The target is a bacterial DNA-binding HTH domain-containing protein.

Target sequence: MSKKKNIGRNHYQSISKKLFSENKINKEFEARLNLLTLEELISLKLENSAKLVNGKLFGFPIWKTSNLIFKDSLIKFALSATKSHKEAANLLGLTLQELKIFIRKYKVNEQLE

Starting nanobody, numbered sequentially along the chain: QVQLQESGGGLVQAGGSLRLSCAASGRTSSTKAMGWFRQAPGKEREFVAAIFSIGDETYDADSVKGRFAISRDNAKNTVYLQMNSLKPEDTAVYYCAAAGDYIGIANYRPYPYWGQGTQVTVSS

The predicted pose of the binder on its target:
């Protein structure tokens, strides 16, 4: 009876390395980023996004979708910062089973390609 | 680069149904939302419906709510627009579009990728 050598392993993808390679951020940007709280960064990004559409955000279900966007980002961060799904679940304060459900719900693996 | 190809347009009687398809190819993992817009002669491009890459969340314009439904088949990288109870005012060229961000998806400006369009004509 053979045993599996690996039960699971995170695909490690640092968001900062990705964004550097895409030329979307630099050292100066990261230094300025560290001056902002998380809620300031979120609010600033929303404000800048509104400028792109001349303030035409009405009718967009932002209240409902913001929860999805934020939790998707948290899961991806945890997967990039740990070596296993179990460690990622611990980081997020979830059980392993809960993490697996959320990965499927938000289609995280389909977004990593 | 993302390439989009619409299909399924045509002529249909008022009250009828039609299903549009939008096949996506290229770097489809970089898209965060896909949507349908339409443009009647002499009018600006109007938002119809969108679907997010996260959780298959959808959003429909008020003018089509309850009549049109957007959906996605991730295995085929294809987005669909089911159009029911069609009216003559639904006559337009329908465009598929893809965006790299979630905010403002009801506005056409944030969408960098567009298909060529497919004509839908609803006769009275």
């Amino acid at each position: 009876m053979s045993k599996k050598k690996n039960i699971g392993r995170n695909h490690y993808q640092s968001i900062s390395k990705k964004l550097f390679s895409e030329n979307k951020i630099n050292k100066e940007f990261e230094a300025r980023l560290n001056l902002l709280t998380l809620e300031e960064l979120i609010s600033l990004k929303l404000e800048n996004s509104a400028k792109l559409v001349n303030g035409k955000l009405f009718g967009f279900p932002i209240w409902k979708t913001s929860n999805l966007i934020f939790k998707d980002s948290l899961i991806k961060f945890a997967l990039s910062a740990t070596k296993s799904h179990k460690e990622a679940a611990n980081l997020l304060g979830l059980t392993l089973q809960e993490l697996k459900i959320f990965i499927r719900k938000y289609k995280v693996n389909e977004q990593l390609e | 680069q993302v390439q989009l190809q619409e299909s399924g347009g045509g002529l249909v009687q008022a009250g009828g149904s039609l299903r549009l398809s939008c096949a996506a190819s290229g770097r489809t993992s970089s898209t965060k939302a896909m949507g349908w817009f339409r443009q009647a002669p002499g009018k600006e491009r109007e938002f119809v419906a969108a679907i997010f890459s996260i959780g298959d969340e959808t959003y429909d314009a008020d003018s089509v709510k309850g009549r049109f439904a957007i959906s996605r088949d991730n295995a085929k990288n294809t987005v669909y627009l089911q159009m029911n109870s069609l009216k003559p005012e639904d006559t337009a060229v329908y465009y598929c579009a893809a965006a790299g961000d979630y905010i403002g998806i009801a506005n056409y400006r944030p969408y960098p990728y567009w298909g060529q369009g497919t004509q839908v004509t609803v006769s009275s």

All structures and effects on binding described here are computational predictions, not measurements.

## Design 1: Ala106Val

Binder Ala106, in CDR3, has no steady target contact. The Ala106Val variant's predicted binding parallels that of the starting design, which remains the current lead. Valine packs against target Gly59 and Phe60, but binder Tyr59 loses its hold on Gly59, so the changes may cancel.

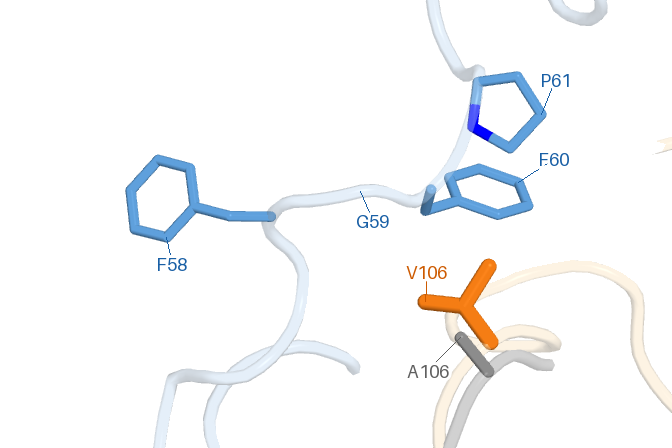
Ala106Val beside target Gly59 and Phe60, with the old side chain gray, the new one orange and target residues blue. Throughout, dashed lines are the polar contacts of just the one model drawn; the description keeps to bonds found in a majority of the models.

## Design 2: Asn107Arg

Binder Asn107, in CDR3, rests against target Val53. Carrying Asn107Arg, the binder is probably far weaker than the current lead. No reliable pose emerges, so the cause is uncertain, though a long, positive side chain may fit poorly near target Lys56.

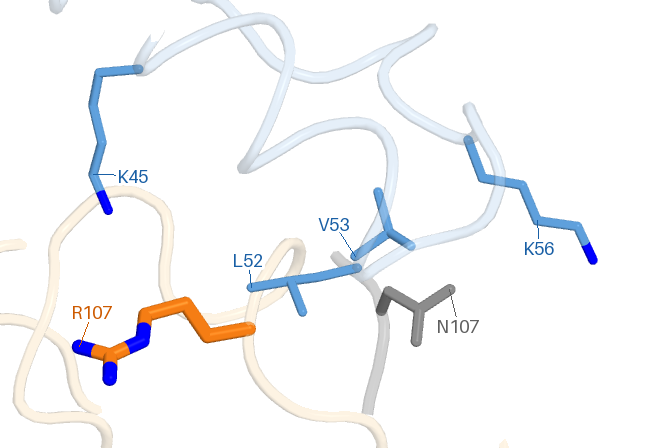
Asn107Arg laid onto the earlier pose, with target Lys45, Leu52, Val53 and Lys56.

## Design 3: Ser53Val

Binder Ser53, in CDR2, only grazes target Tyr106, Lys107 and Gln111. Under Ser53Val, predicted affinity rises, and this becomes the current lead. Valine packs against target Gln111 and Leu112, while binder Thr31 also reaches Leu112 and framework Arg72 hydrogen-bonds to the backbone of target Glu110. Closer packing at the target's C-terminal end may explain the gain.

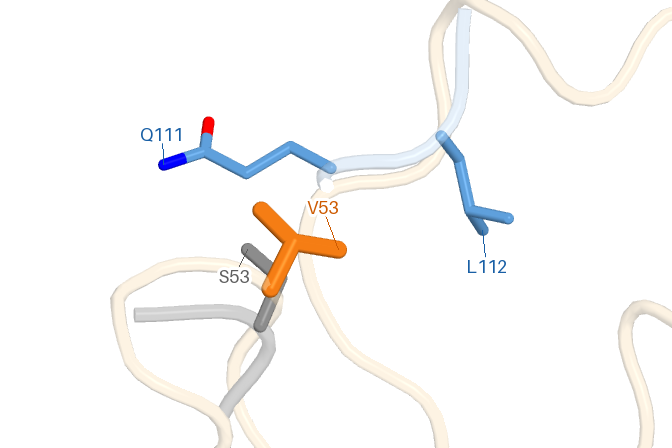
Ser53Val with target Gln111 and Leu112.

## Design 4: Gly104Phe

Binder Gly104, in CDR3, makes only faint contact with target Leu57 and Phe60. Following Gly104Phe, the binder is expected to bind more tightly, and the edit is carried forward. The ring settles among target Ser49, Ala50, Val53, Leu57, Phe60 and Ile62. Filling this largely hydrophobic pocket apparently outweighs losing the recently gained contacts with Leu112 and Glu110.

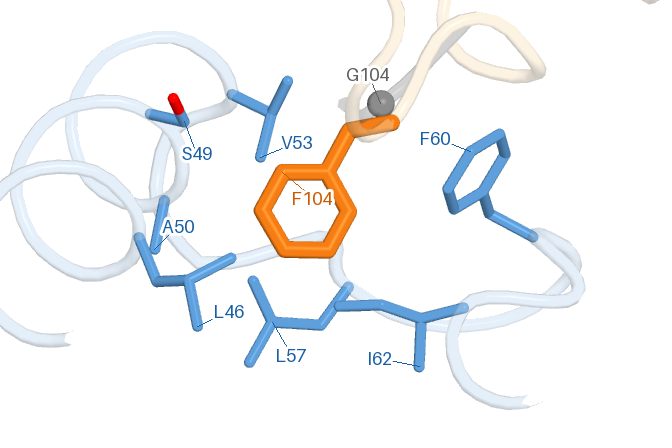
Gly104Phe among target Ser49, Ala50, Val53, Leu57, Phe60 and Ile62.

## Design 5: Lys32Gln + Glu57Trp + Pro110Ser

Binder Lys32 (CDR1) lies near the like-charged target Lys18, Glu57 (CDR2) touches target Leu68, and Pro110 (CDR3) covers target Leu52 and Val53. The variant loses predicted affinity against the current lead. Gln32 has no steady partner, Trp57 spreads over target Pro61, Lys64, Thr65 and Leu68, and Ser110 barely reaches Val53. Losing proline's hydrophobic packing is a plausible cost, but no edit is isolated.

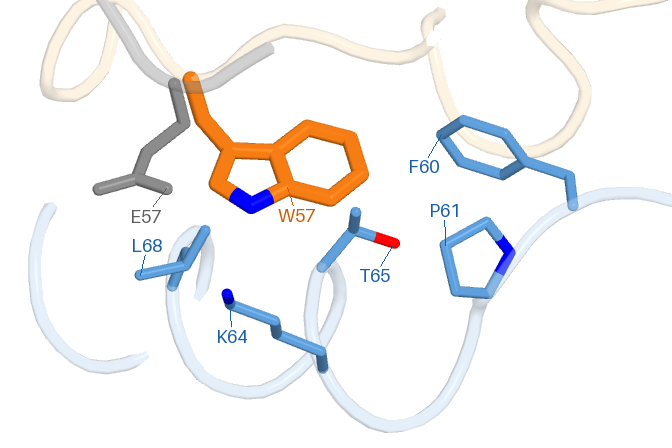
Glu57Trp with target Pro61, Lys64, Thr65 and Leu68.

## Design 6: Gly55Asn + Ile103Val

Binder Gly55 (CDR2) shares a backbone hydrogen bond with target Tyr106, and Ile103 (CDR3) packs against target Leu46, Ser49 and Ile69. The pair is predicted to weaken binding greatly, so the current lead stands. Asn55 touches target Leu68 instead, and Val103 trades its predecessor's partners for Phe60. Neighboring CDR2 contacts also go, suggesting a displaced loop, though either edit could be responsible.

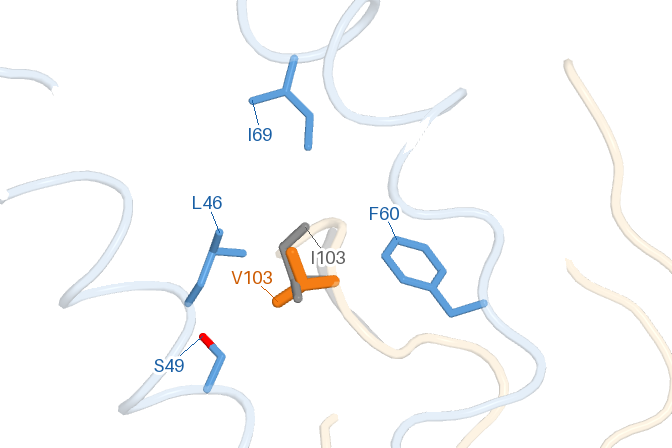
Ile103Val with target Leu46, Ser49, Phe60 and Ile69.

## Design 7: Ile103Val + Ile105Arg + Arg109Lys

In CDR3, binder Ile103 contacts target Leu46, Ser49 and Ile69, Ile105 contacts Phe60, and Arg109 contacts Val53 and Asn54. Predicted binding falls far short of the current lead's. The variant has no dependable pose to interpret. Shortening one hydrophobic side chain and replacing another with a charge could both hurt on this nonpolar surface.

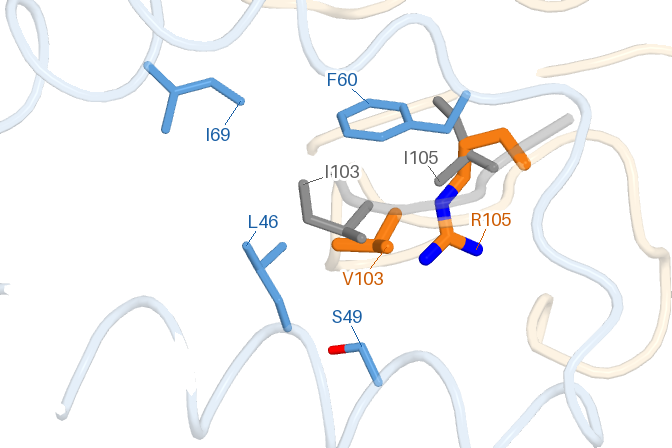
Ile103Val + Ile105Arg with target Leu46, Ser49, Phe60 and Ile69.

## Design 8: Gly55Ser + Tyr102Phe

Binder Gly55 makes the backbone bond to target Tyr106, and Tyr102 (CDR3) leans on target Ile69. With both edits, the binder is probably much weaker than the current lead. Phe102 keeps Ile69, but Ser55 gives up the bond and touches Leu68, as Asn55 does. The recurrence suggests that polar side chains here unseat CDR2, though neither is tested alone.

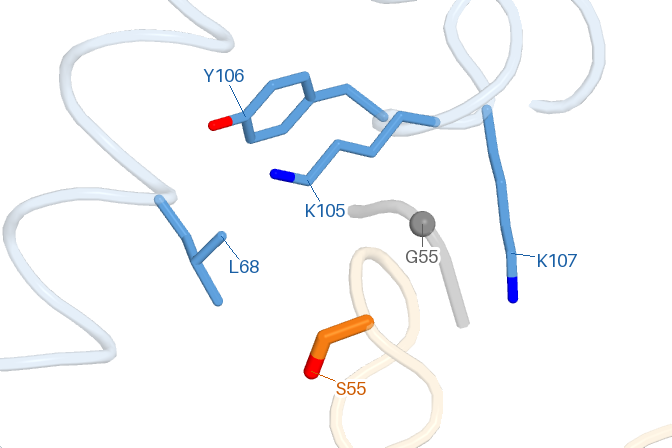
Gly55Ser with target Leu68, Lys105, Tyr106 and Lys107.

## Design 9: Ser29Met + Asp56Glu

Binder Ser29 (CDR1) brushes target Glu113, while Asp56 (CDR2) packs against target Lys107 and forms a salt bridge with it. Under these edits, predicted affinity drops sharply, and the current lead is kept. Met29 finds no steady contact. Glu56 retains the bridge, but the pose shifts and binder Gly55 loses its backbone bond. The longer acid may push CDR2 out of place.

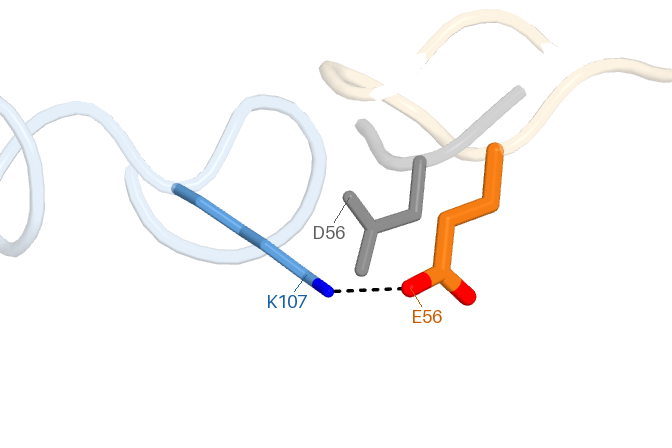
Asp56Glu with target Lys107.

## Design 10: Glu57Tyr + Arg109Glu

Binder Glu57 touches target Leu68, and Arg109 lies against target Val53 and Asn54. Following these edits, the binder should bind more tightly in the model, and it becomes the current lead. Tyr57 covers target Lys64, Thr65 and Leu68. Glu109 packs against Leu52 and Val53 and forms a salt bridge with Lys56, whose backbone gains a hydrogen bond from binder Asn107. Broader packing and better charge matching may both contribute.

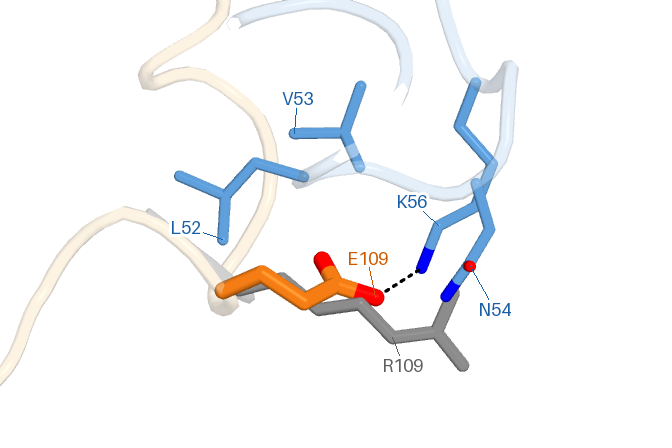
Arg109Glu with target Leu52, Val53, Asn54 and Lys56.

## Design 11: Gly55Ala

Binder Gly55 still bonds to target Tyr106, backbone to backbone. The Gly55Ala variant roughly keeps its predicted affinity, and the current lead is unchanged. Alanine preserves the bond and adds packing against Tyr106. A methyl group seems to fit where larger, polar groups may not.

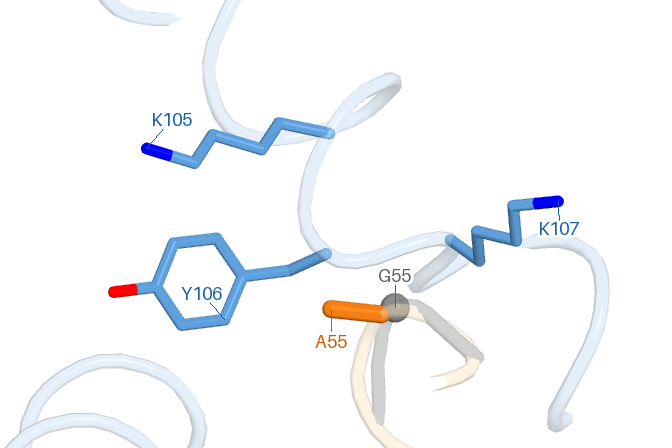
Gly55Ala with target Lys105, Tyr106 and Lys107.

## Design 12: Phe104Tyr

Binder Phe104 fills the pocket lined by target Ser49, Ala50, Val53, Leu57, Phe60 and Ile62. Phe104Tyr is predicted to weaken binding severely and is dropped. Tyrosine retains only Ser49 and Val53, and binder Glu109 and Pro110 lose target Leu52. The pocket probably has neither room nor a partner for the added hydroxyl.

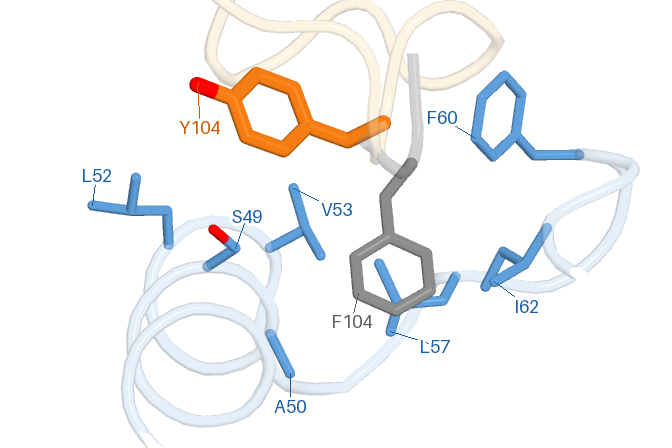
Phe104Tyr with target Ser49, Ala50, Val53, Leu57, Phe60 and Ile62.

## Design 13: Ile54Arg + Tyr57Arg + Tyr59Arg

In CDR2, binder Ile54 contacts target Leu68, Ile69, Asp72 and Tyr106, Tyr57 contacts Lys64, Thr65 and Leu68, and Tyr59 contacts Phe60 and Pro61. The variant greatly underperforms the current lead in predicted binding. No credible pose is found. The arginines likely sacrifice hydrophobic packing while bringing positive charge to a lysine-rich target.

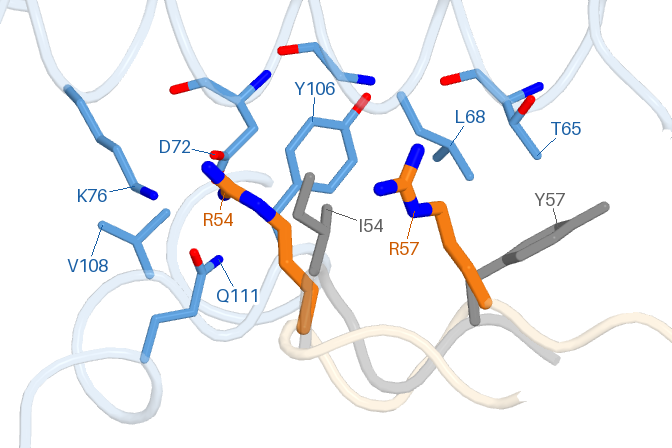
Ile54Arg + Tyr57Arg laid onto the earlier pose, with target Thr65, Leu68, Ile69, Asp72 and Tyr106.

## Design 14: Phe104Ser

Binder Phe104 occupies the hydrophobic pocket between target Val53 and Phe60. Carrying Phe104Ser, the binder is probably far weaker than the current lead. Serine touches target Val53 and Leu57 and hydrogen-bonds to the backbone of Lys56 and Phe58, but the salt bridges of binder Asp56 and Asp101 disappear. The new bonds apparently cannot replace a buried ring.

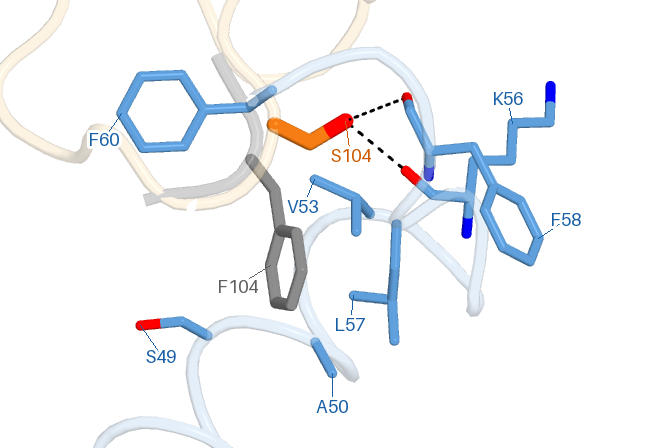
Phe104Ser with target Val53, Lys56, Leu57, Phe58 and Phe60.

## Design 15: Tyr102Glu + Tyr108Lys

In CDR3, binder Tyr102 packs against target Ile69, and Tyr108 skims target Lys56. Under these edits, predicted affinity hardly moves, so the current lead stays. Glu102 still reaches Ile69, and Lys108 has no steady contact. Neither aromatic ring appears essential.

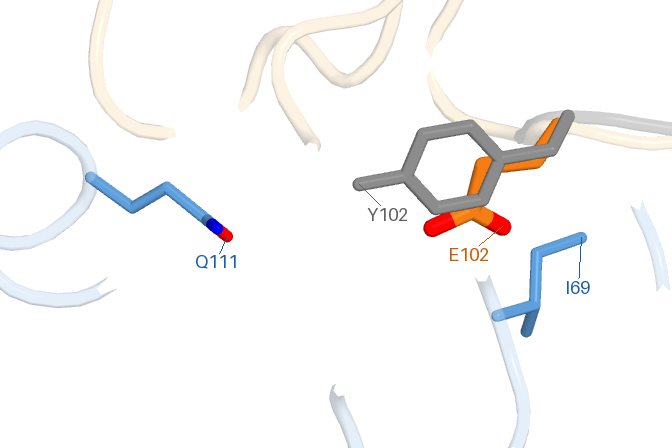
Tyr102Glu with target Ile69 and Gln111.

## Design 16: Ile54Val + Ala106Lys

Binder Ile54 sits against target Leu68, Ile69, Asp72 and Tyr106, while Ala106 lightly touches target Gly59 and Phe60. The variant is expected to bind less tightly than the current lead. Lys106 packs against Gly59 and bonds to its backbone, but Val54 and binder Ile103 both lose Ile69. Thinner packing there may be the cost, though the lysine could share the blame.

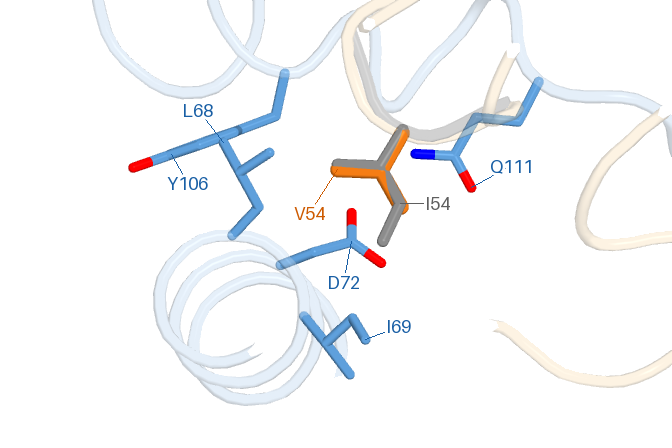
Ile54Val with target Leu68, Ile69, Asp72 and Tyr106.

## Design 17: Asp56Pro + Tyr57Phe

Binder Asp56 pairs with target Lys107, and Tyr57 covers target Lys64, Thr65 and Leu68. The variant loses a great deal of predicted affinity and is set aside. Pro56 abandons Lys107 and just grazes Lys105, while Phe57 exchanges Lys64 for Pro61. Proline removes the charge and may distort the loop, but its effect is not isolated.

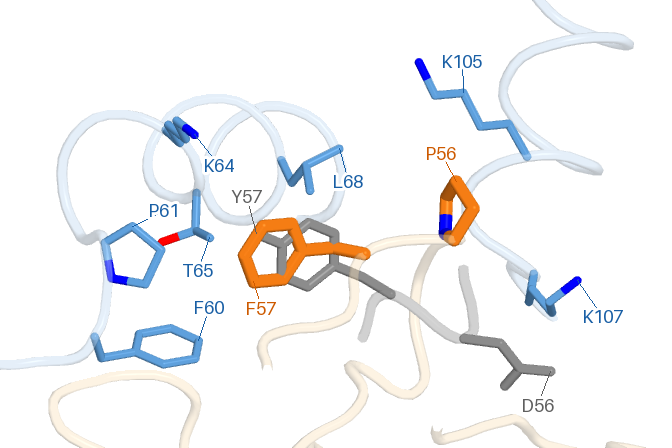
Asp56Pro + Tyr57Phe with target Pro61, Lys64, Thr65, Leu68, Lys105 and Lys107.

## Design 18: Val53Tyr + Gly55Ala + Ala106Val

Binder Val53 packs against target Gln111, Gly55 bonds to target Tyr106, and Ala106 grazes target Gly59 and Phe60. Together the edits are predicted to strengthen binding, giving a new current lead. Ala55 keeps the bond and packs against Tyr106, Val106 packs against Gly59 and Phe60, and binder Glu109 gains a hydrogen bond to target Asn54. Tyr53 makes only marginal contacts. Gly55Ala and Ala106Val each look neutral alone in earlier designs, so the source of the gain is unclear.

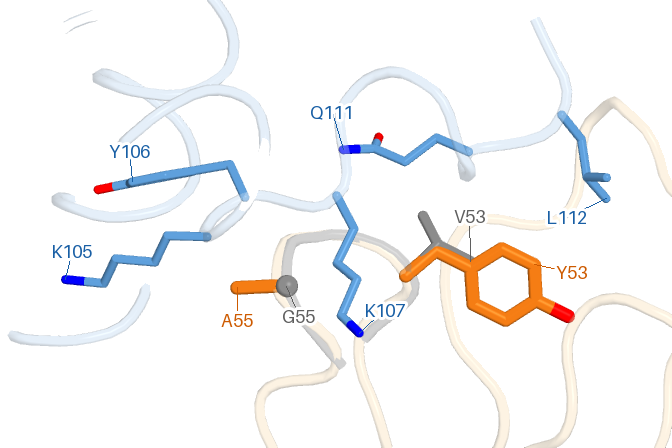
Val53Tyr + Gly55Ala with target Tyr106, Lys107 and Gln111.

## What the predictions favor

Design 18 is the best overall, with a confidently modelled interface and far better predicted binding than the start. It carries Ser53Tyr + Gly55Ala + Glu57Tyr + Gly104Phe + Ala106Val + Arg109Glu.

Final sequence: QVQLQESGGGLVQAGGSLRLSCAASGRTSSTKAMGWFRQAPGKEREFVAAIFYIADYTYDADSVKGRFAISRDNAKNTVYLQMNSLKPEDTAVYYCAAAGDYIFIVNYEPYPYWGQGTQVTVSS

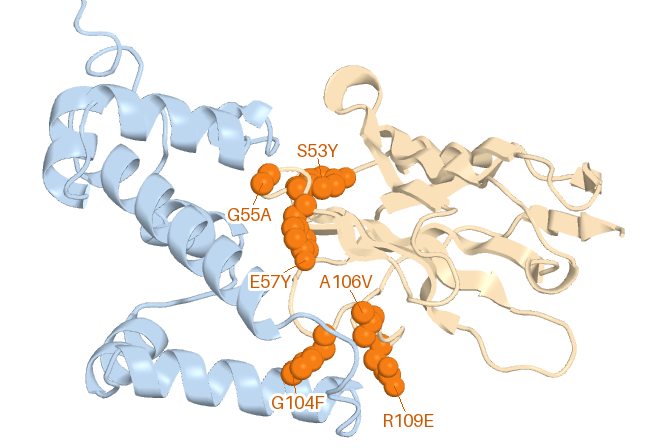
The final complex, with the target pale blue, the binder pale orange and side chains that differ from the start as orange spheres.

In CDR3, the clearest preference is for phenylalanine at binder position 104, filling the pocket around target Val53, Leu57, Phe60 and Ile62. Ile103, Ile105 and Pro110 extend the hydrophobic cover. Asn107 and an acid at 109 suit target Lys56, and Asp101 pairs with target Lys45. Binder positions 102 and 108 appear tolerant.

In CDR2, the predictions favor isoleucine at 54 and tyrosine at 57 against the target helix bearing Leu68, glycine or alanine at 55 to preserve the backbone bond to target Tyr106, and aspartate at 56 beside target Lys107.

They disfavor tyrosine or serine at binder position 104 and arginine at 107. On the weaker evidence of combined edits, they also argue against shortening Ile54 or Ile103, polar side chains at 55, replacing Asp56, and putting arginines on the binder's hydrophobic contact surface.